# Redesigning a minibinder against an ANTAR domain

Our target is an ANTAR domain-containing protein from Maritimibacter. ANTAR domains are known for binding RNA in bacterial gene regulation.

The target sequence is: MQGRTLPEHTALNNARSQRACEHAAVMMATEALSDLTADQAVAIIRTHLRTRLDIEATALHTLANQLGRHADDIERQG

We start from a three-helix minibinder of 71 residues: SQEAILDKAMAKLYKVIAELKESTDEEEKEEKREEILDIIEDARAENRKQQIQMIAKMLGDPELEEELLNQ

Backbone model:
Amino acid sequence: MQGRTLPEHTALNNARSQRACEHAAVMMATEALSDLTADQAVAIIRTHLRTRLDIEATALHTLANQLGRHADDIERQG
Amino acid sequence: SQEAILDKAMAKLYKVIAELKESTDEEEKEEKREEILDIIEDARAENRKQQIQMIAKMLGDPELEEELLNQ
Repeated sequence: MQGRTLPEHTALNNARSQRACEHAAVMMATEALSDLTADQAVAIIRTHLRTRLDIEATALHTLANQLGRHADDIERQG
Repeated sequence: SQEAILDKAMAKLYKVIAELKESTDEEEKEEKREEILDIIEDARAENRKQQIQMIAKMLGDPELEEELLNQ
């Protein structure tokens, strides 16, 4: 019997889903290239990457705020 | 900067996409797709690192920098 917990299982599934999603986006852009020029495929991938960077930056700022509020709460109680 | 990271990645991606478009070998095409994924992952990692450094600097909290880098 495997010893993984639900949170550990969820983290692995999220990583696999993210890689698969990126691969699907690349496949769509490059397989759809039968109808698209290289310039058009570049534009699609540029938009995708910009969006990904924005989402991940926002998630980092949210995480940092959560960690900062937790640290502040501990310090205040001391 | 995020825009600089994006521009650098897109210069590399343009070259690989052009090579993919010219290829007639399905194995080579899949290698180029994996290369595209690697370039995207590298850009994401570089952006994550720059964002963490900026956040830690703005908050004056080097322990937060270490904690976020270990995520």

The site is mostly helical. It offers hydrophobic side chains such as V26, V42, L49, L53 and L60, set among charged ones such as R19, R46, R50, R52 and E56. Every structure and outcome here comes from computer prediction, with no laboratory measurement behind it. Each mutant is made from the best design so far and compared with it.

## Y14W, E41K and R44E

In the binder's first helix, Y14 rests on target V42. In its second, E41 forms a salt bridge with target R19, while R44 pairs with target E56 and lies against R52 and L53.

The modelled interaction gets much weaker. W14 still reaches V42 and E44 finds a new partner in target R52, but K41 has no steady contact. The two charge reversals probably give up more than that new bridge returns.

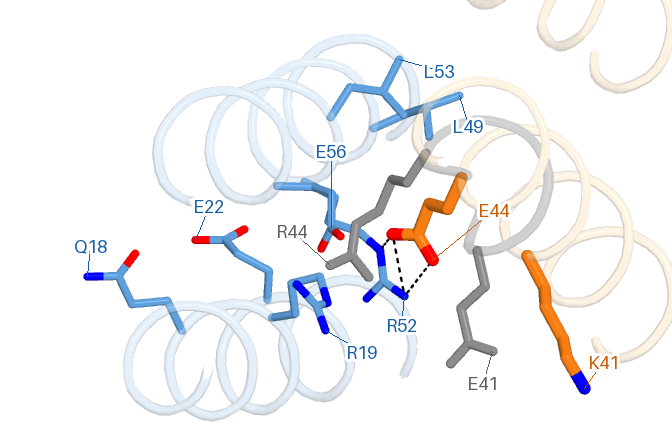
R44E and E41K near target R19, R52 and E56, with old side chains in gray, new ones in orange and target residues in blue. These views use one predicted model apiece and draw its polar contacts as dashes; the description keeps to bonds found in a majority of the models.

## E30W and I55L

Both changes are in the second helix, where E30 hydrogen-bonds to target H23 and I55 lies against target L60 and H61.

This mutant is a poorer predicted binder. L55 keeps both neighbours, whereas W30 finds no lasting partner, so the missing hydrogen bond is a plausible cause.

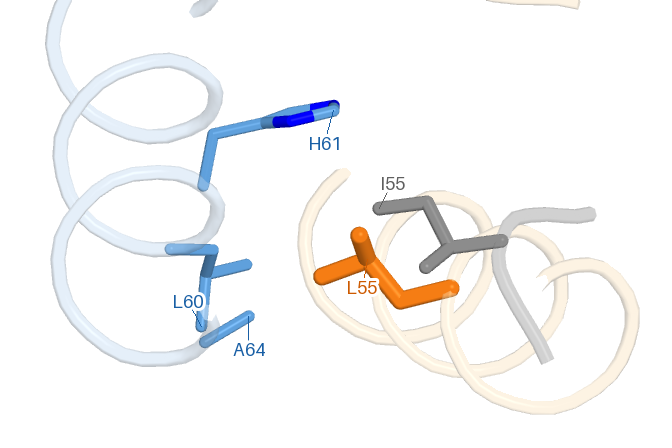
I55L beside target L60, H61 and A64.

## E34R and I52M

Staying in that helix, E34 pairs with target R19, and I52 touches target L60.

The pair is predicted to weaken binding greatly. R34 loses the bridge and M52 only grazes L60. A positive charge probably suits the surroundings of R19 badly, though the looser packing may matter too.

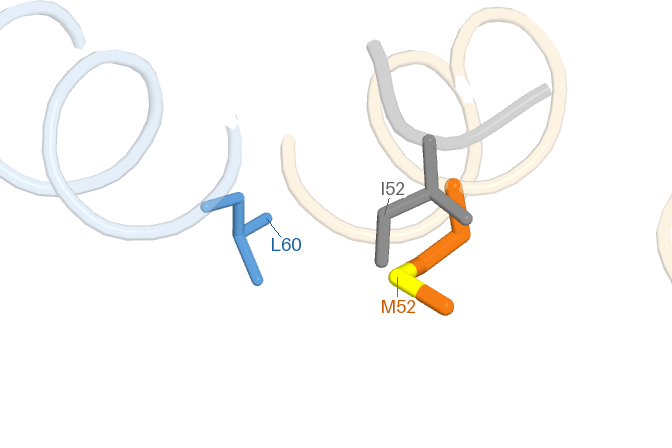
I52M next to target L60.

## L37Q and R44K

Binder L37 nestles among target R19, E22, H23 and V26. Two turns along, R44 spans target R52, L53 and E56.

The result is a far poorer predicted binder. No reliable bound arrangement emerges, so we have no new contacts to read. Putting a polar amide in a packed position may be costly, and lysine may not replace arginine's broad charged tip.

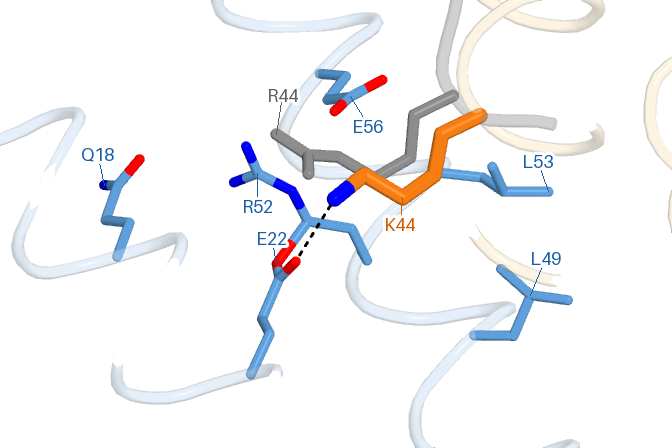
R44K with target R52, L53 and E56.

## M10E, L13M and L59R

In the first helix, M10 lies against target V42 and R46, and L13 only brushes target I45 and L49. L59, ending the second helix, has no steady contact.

The modelled interaction gets stronger, and we carry all three changes forward. E10 keeps V42 and forms a salt bridge with R46, M13 settles on I45, and R59 hydrogen-bonds to target N65. Each looks useful: an acid complements arginine, and the flexible methionine and long arginine can extend their reach. We cannot divide the credit among them.

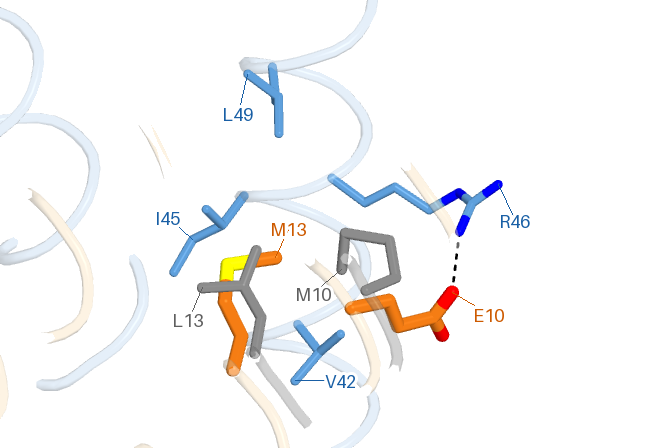
M10E and L13M facing target V42, I45, R46 and L49.

## D7L, L37Y and L68Q

Binder D7 pairs with target R46, and L37 occupies its niche by target R19 and V26. In the third helix, L68 covers target L63 and A64.

Predicted binding falls sharply. L7 makes no steady contact, Y37 keeps only H23 and V26 of the target, and Q68 hardly reaches it. Losses on all three helices may add up.

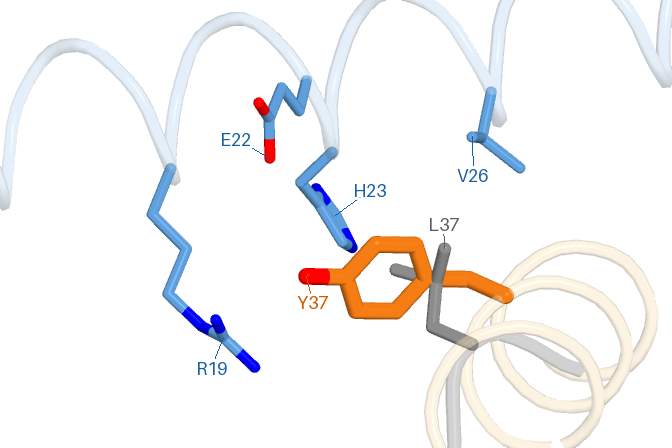
L37Y among target R19, E22, H23 and V26.

## A4E and Q51V

Binder A4 has no regular partner, while Q51, in the second helix, touches target A57.

The modelled interaction is essentially unchanged, and we keep the best design so far. E4 stays out of contact. V51 adds target L60 to A57, but an extra contact need not bring a gain.

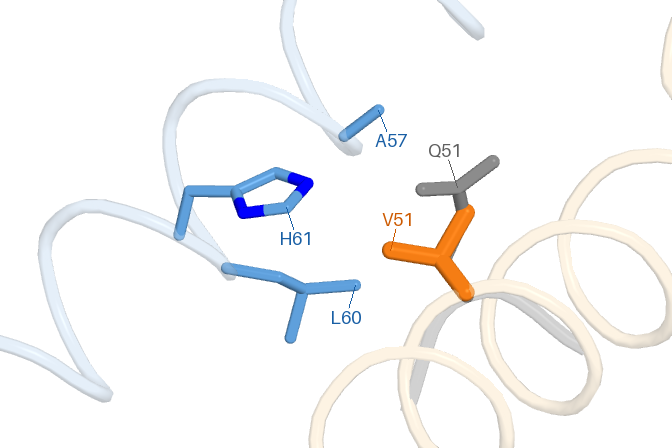
Q51V near target A57, L60 and H61.

## Q2V, I17L and I52W

At the binder's N-terminus, Q2 leans on target L53 and hydrogen-bonds to D54. I17 sits against target A38, A41 and V42, and I52 against target L60.

We get a much poorer predicted binder. V2 cannot make that side-chain bond, L17 loses A38, and W52 still touches L60. The bridge from binder E41 to target R19 also disappears, so the disturbance may spread beyond the changed positions.

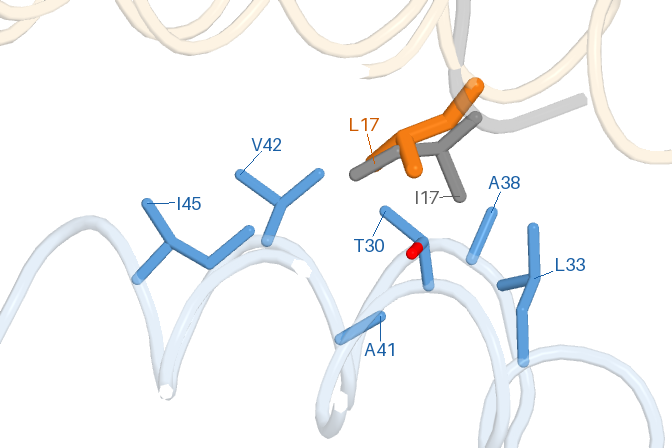
I17L with target A38, A41, V42 and I45.

## E30F, Q51K and L64K

Here E30 is bonded to target H23, Q51 touches target A57, and L64, in the third helix, covers target A64 and L67.

These changes are predicted to weaken binding. F30 loses its partner, K51 keeps A57, and K64 retains only L67. Binder E34 and L37 also let go of target R19. As with tryptophan, an aromatic ring at 30 seems a poor substitute for the hydrogen bond.

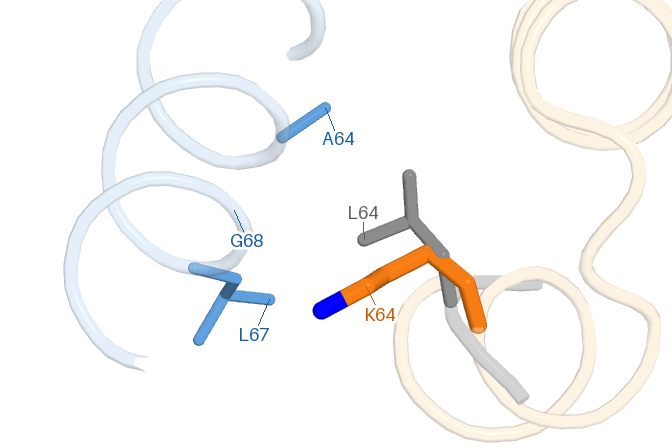
L64K beside target A64 and L67.

## E3A and L68F

Near the start of the first helix, E3 bridges to target R46 and R50. At the binder's other end, L68 rests on target L63 and A64.

The modelled interaction gets weaker. A3 loses the bridges. F68 keeps its neighbours, but binder L64 loses its hold on target A64 and L67. Either the missing charge or the larger ring could be responsible.

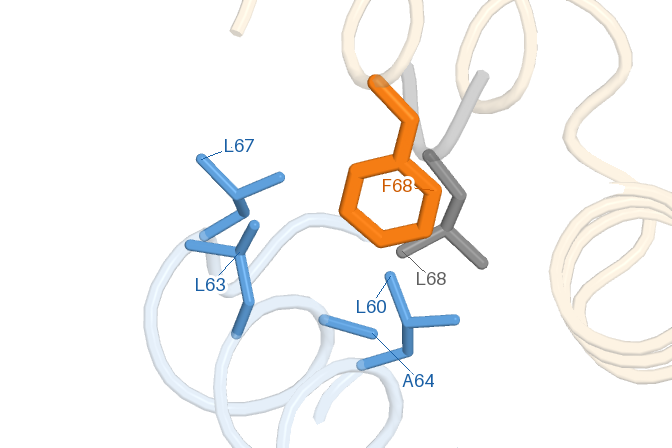
L68F near target L63, A64 and L67.

## L6M, E30A and L68A

In the first helix, L6 fits among target R46, L49, R50 and L53, with a backbone hydrogen bond to R46. E30 meets target H23, and L68 meets target L63 and A64.

This combination is predicted to weaken binding considerably. M6 preserves the packing but not the hydrogen bond, and neither alanine keeps a steady contact. Both are probably too short to stand in for the side chains they replace.

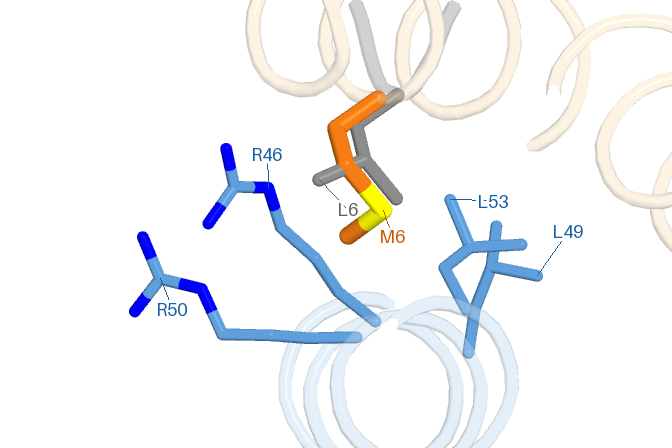
L6M among target R46, L49, R50 and L53.

## I17V and E67I

Binder I17 lies against target A38, A41 and V42, while E67, in the third helix, just skims target L67.

Predicted binding holds about level, so neither change is kept. V17 gives up A41 but retains the other two, and I67 remains marginal. Position 17 appears to tolerate a smaller branched side chain.

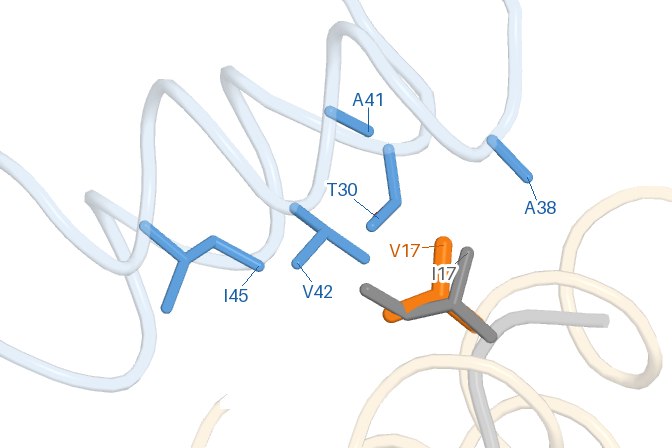
I17V facing target A38, A41 and V42.

## L6Q, R44F and I55Q

L6 fills its niche by target L49 and L53, R44 pairs with target E56, and I55 lies on target L60 and H61.

The modelled interaction gets far weaker. Q6 loses R46 and L49, and Q55 trades L60 for target A64. F44 packs broadly but cannot form a salt bridge, and binder E3 loses its bridges too. Polar groups at hydrophobic positions and the lost charges probably share the blame.

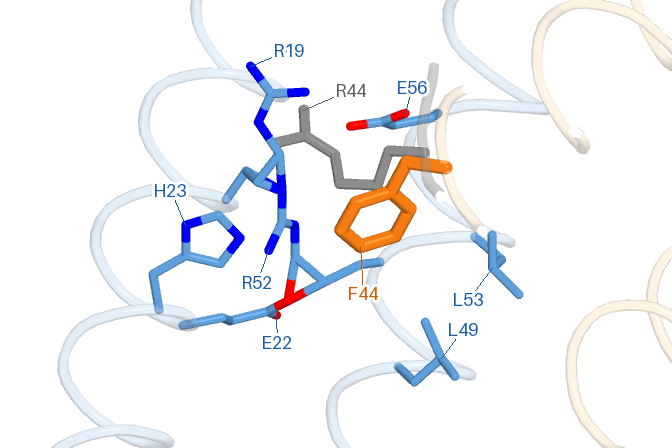
R44F with target L49, R52, L53 and E56.

## I17V and L20I

These binder residues lie a turn apart, I17 against target A38, A41 and V42, and L20 against target T30.

This mutant is a better predicted binder and becomes the best design so far. V17 again drops A41, and I20 still touches T30, so the contacts do not explain the gain. Because I17V made no clear difference alongside E67I, a subtler fit from L20I, alone or with V17, is a reasonable guess.

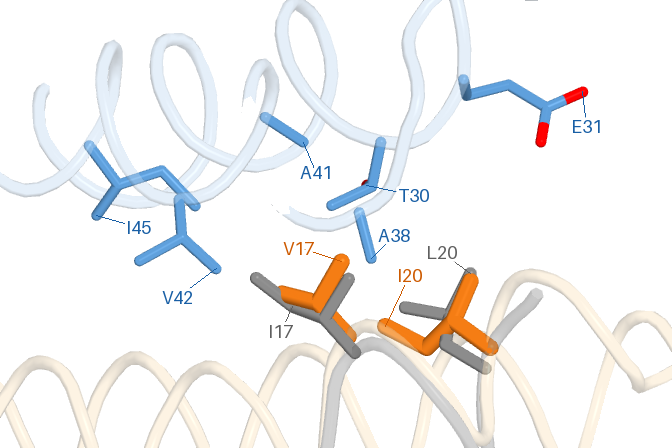
I17V and L20I near target T30, A38, A41 and V42.

## A9W, R33M and M54L

Binder A9 and M54 only graze target L49 and H61, respectively. R33, in the second helix, lies across target V26 and M27, hydrogen-bonds to T30 and pairs with E31.

A large drop in predicted binding follows. W9 and L54 have no steady contacts. M33 keeps the packing but loses both polar links, suggesting that arginine's tip matters as well as its stem.

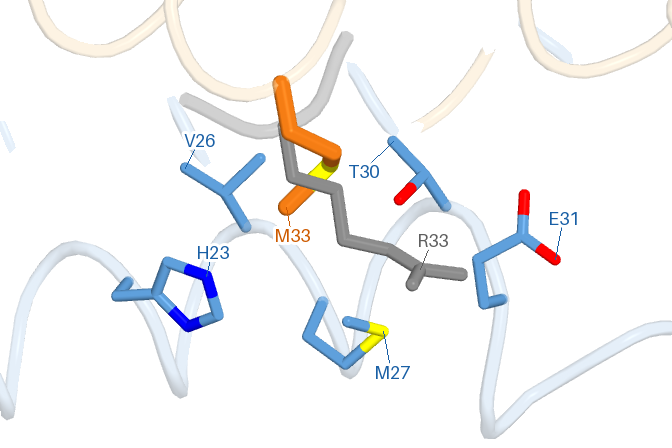
R33M beside target V26, M27, T30 and E31.

## A9S, L37F and Q51H

A9 barely reaches target L49, L37 sits among target R19, E22, H23 and V26, and Q51 touches target A57.

The modelled interaction weakens. S9 and H51 behave much like their predecessors, but F37 loses R19, as tyrosine did. A flat ring may fit this niche less well than leucine.

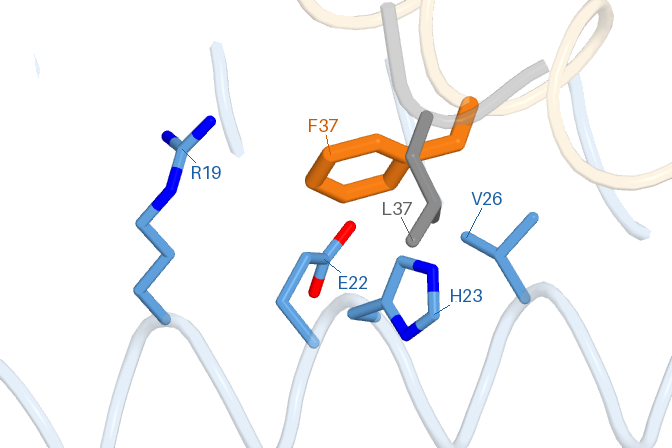
L37F among target R19, E22, H23 and V26.

## Y14K, Q51V and Q53A

Binder Y14 now touches target A38, D39 and V42. Q51 meets target A57, and Q53, in the same helix, has no steady partner.

Predicted binding is much the same, and the best design so far stays. K14 keeps only V42, V51 again adds target L60, and A53 remains out of contact. The ring at 14 seems dispensable, unless another change offsets its loss.

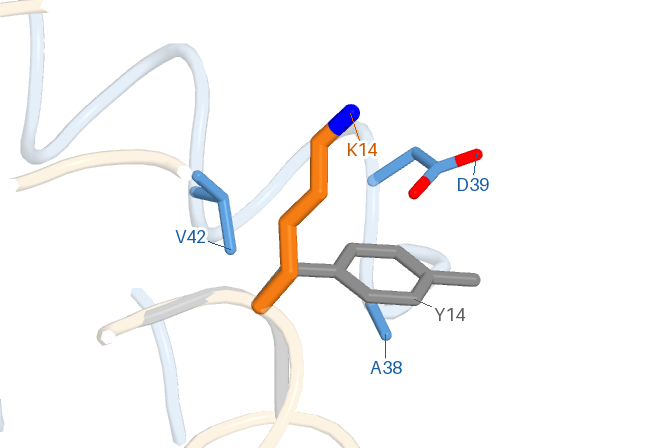
Y14K near target A38, D39 and V42.

## A18K, L37I and A43I

In the first helix, A18 skims target A38. In the second, L37 holds its place by target R19 and V26, and A43 touches target L49.

The modelled interaction neither gains nor loses appreciably, so we carry nothing forward. K18 and I43 make only glancing contacts. I37 loses V26 but, unlike the aromatics, keeps R19, which may be why it is tolerated.

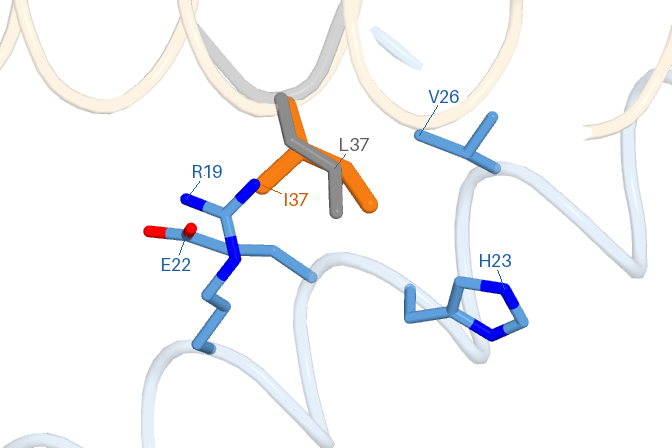
L37I with target R19, E22, H23 and V26.

## Q2N and Q51F

Binder Q2 touches target L53 and bonds to D54, while Q51 rests on target A57.

This is a poorer predicted binder. The shorter N2 keeps the hydrogen bond but loses L53, and F51 gains no new partner. The previous mutant lost that L53 contact without penalty, so the bulky ring may contribute, although the contacts leave this unsettled.

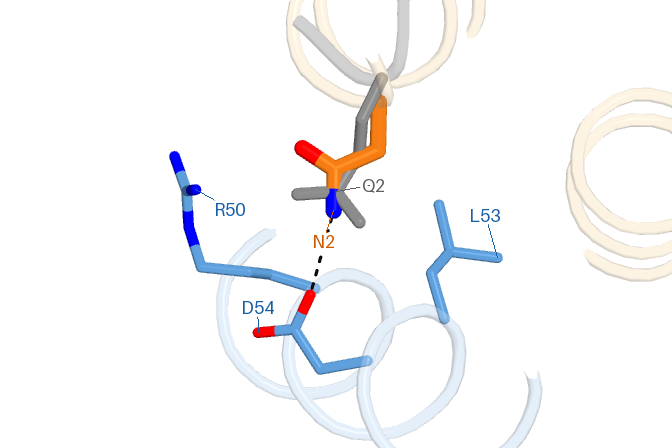
Q2N near target R50, L53 and D54.

## What this target wants

The best design overall carries M10E, L13M, I17V, L20I and L59R. It is a far better predicted binder than the start, with a confidently modelled interface.

Its sequence is: SQEAILDKAEAKMYKVVAEIKESTDEEEKEEKREEILDIIEDARAENRKQQIQMIAKMRGDPELEEELLNQ

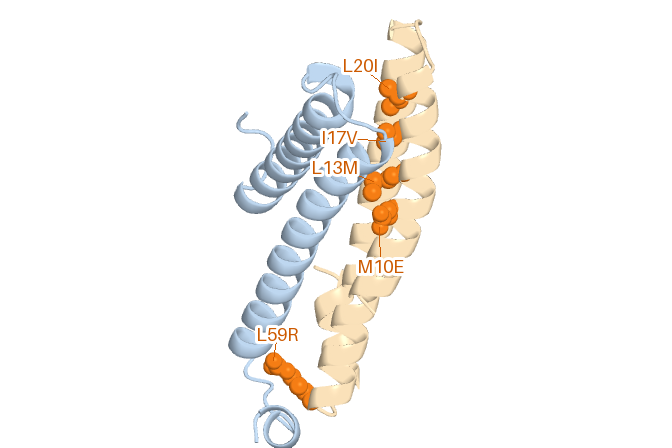
The final complex, with the target in pale blue, the binder in pale orange and side chains that differ from the start as orange spheres.

Changes came in groups, so the lessons for single positions are inferences. The predictions favor acids facing the target's arginines: binder E3, D7 and E10 around R46, with E3 also reaching R50, and binder E34 and E41 around R19. They favor long, basic side chains at binder R33, R44 and R59, which meet target E31, E56 and N65. Binder E30 supplies a hydrogen bond to target H23, as binder Q2 does to target D54.

Between these polar links, the predictions favor aliphatic packing from binder L6, M13, V17, I20, I52, I55, L64 and L68, with leucine or isoleucine at 37. Binder positions 4, 18 and 53 appear permissive, and 14 and 51 accept lysine and valine, respectively.

They disfavor reversing or removing paired charges, putting glutamine in hydrophobic niches, and placing aromatic rings at binder positions 30 or 37. Even conservative swaps deserve care, since every mutant that replaces binder R44, including with lysine, is a much poorer predicted binder.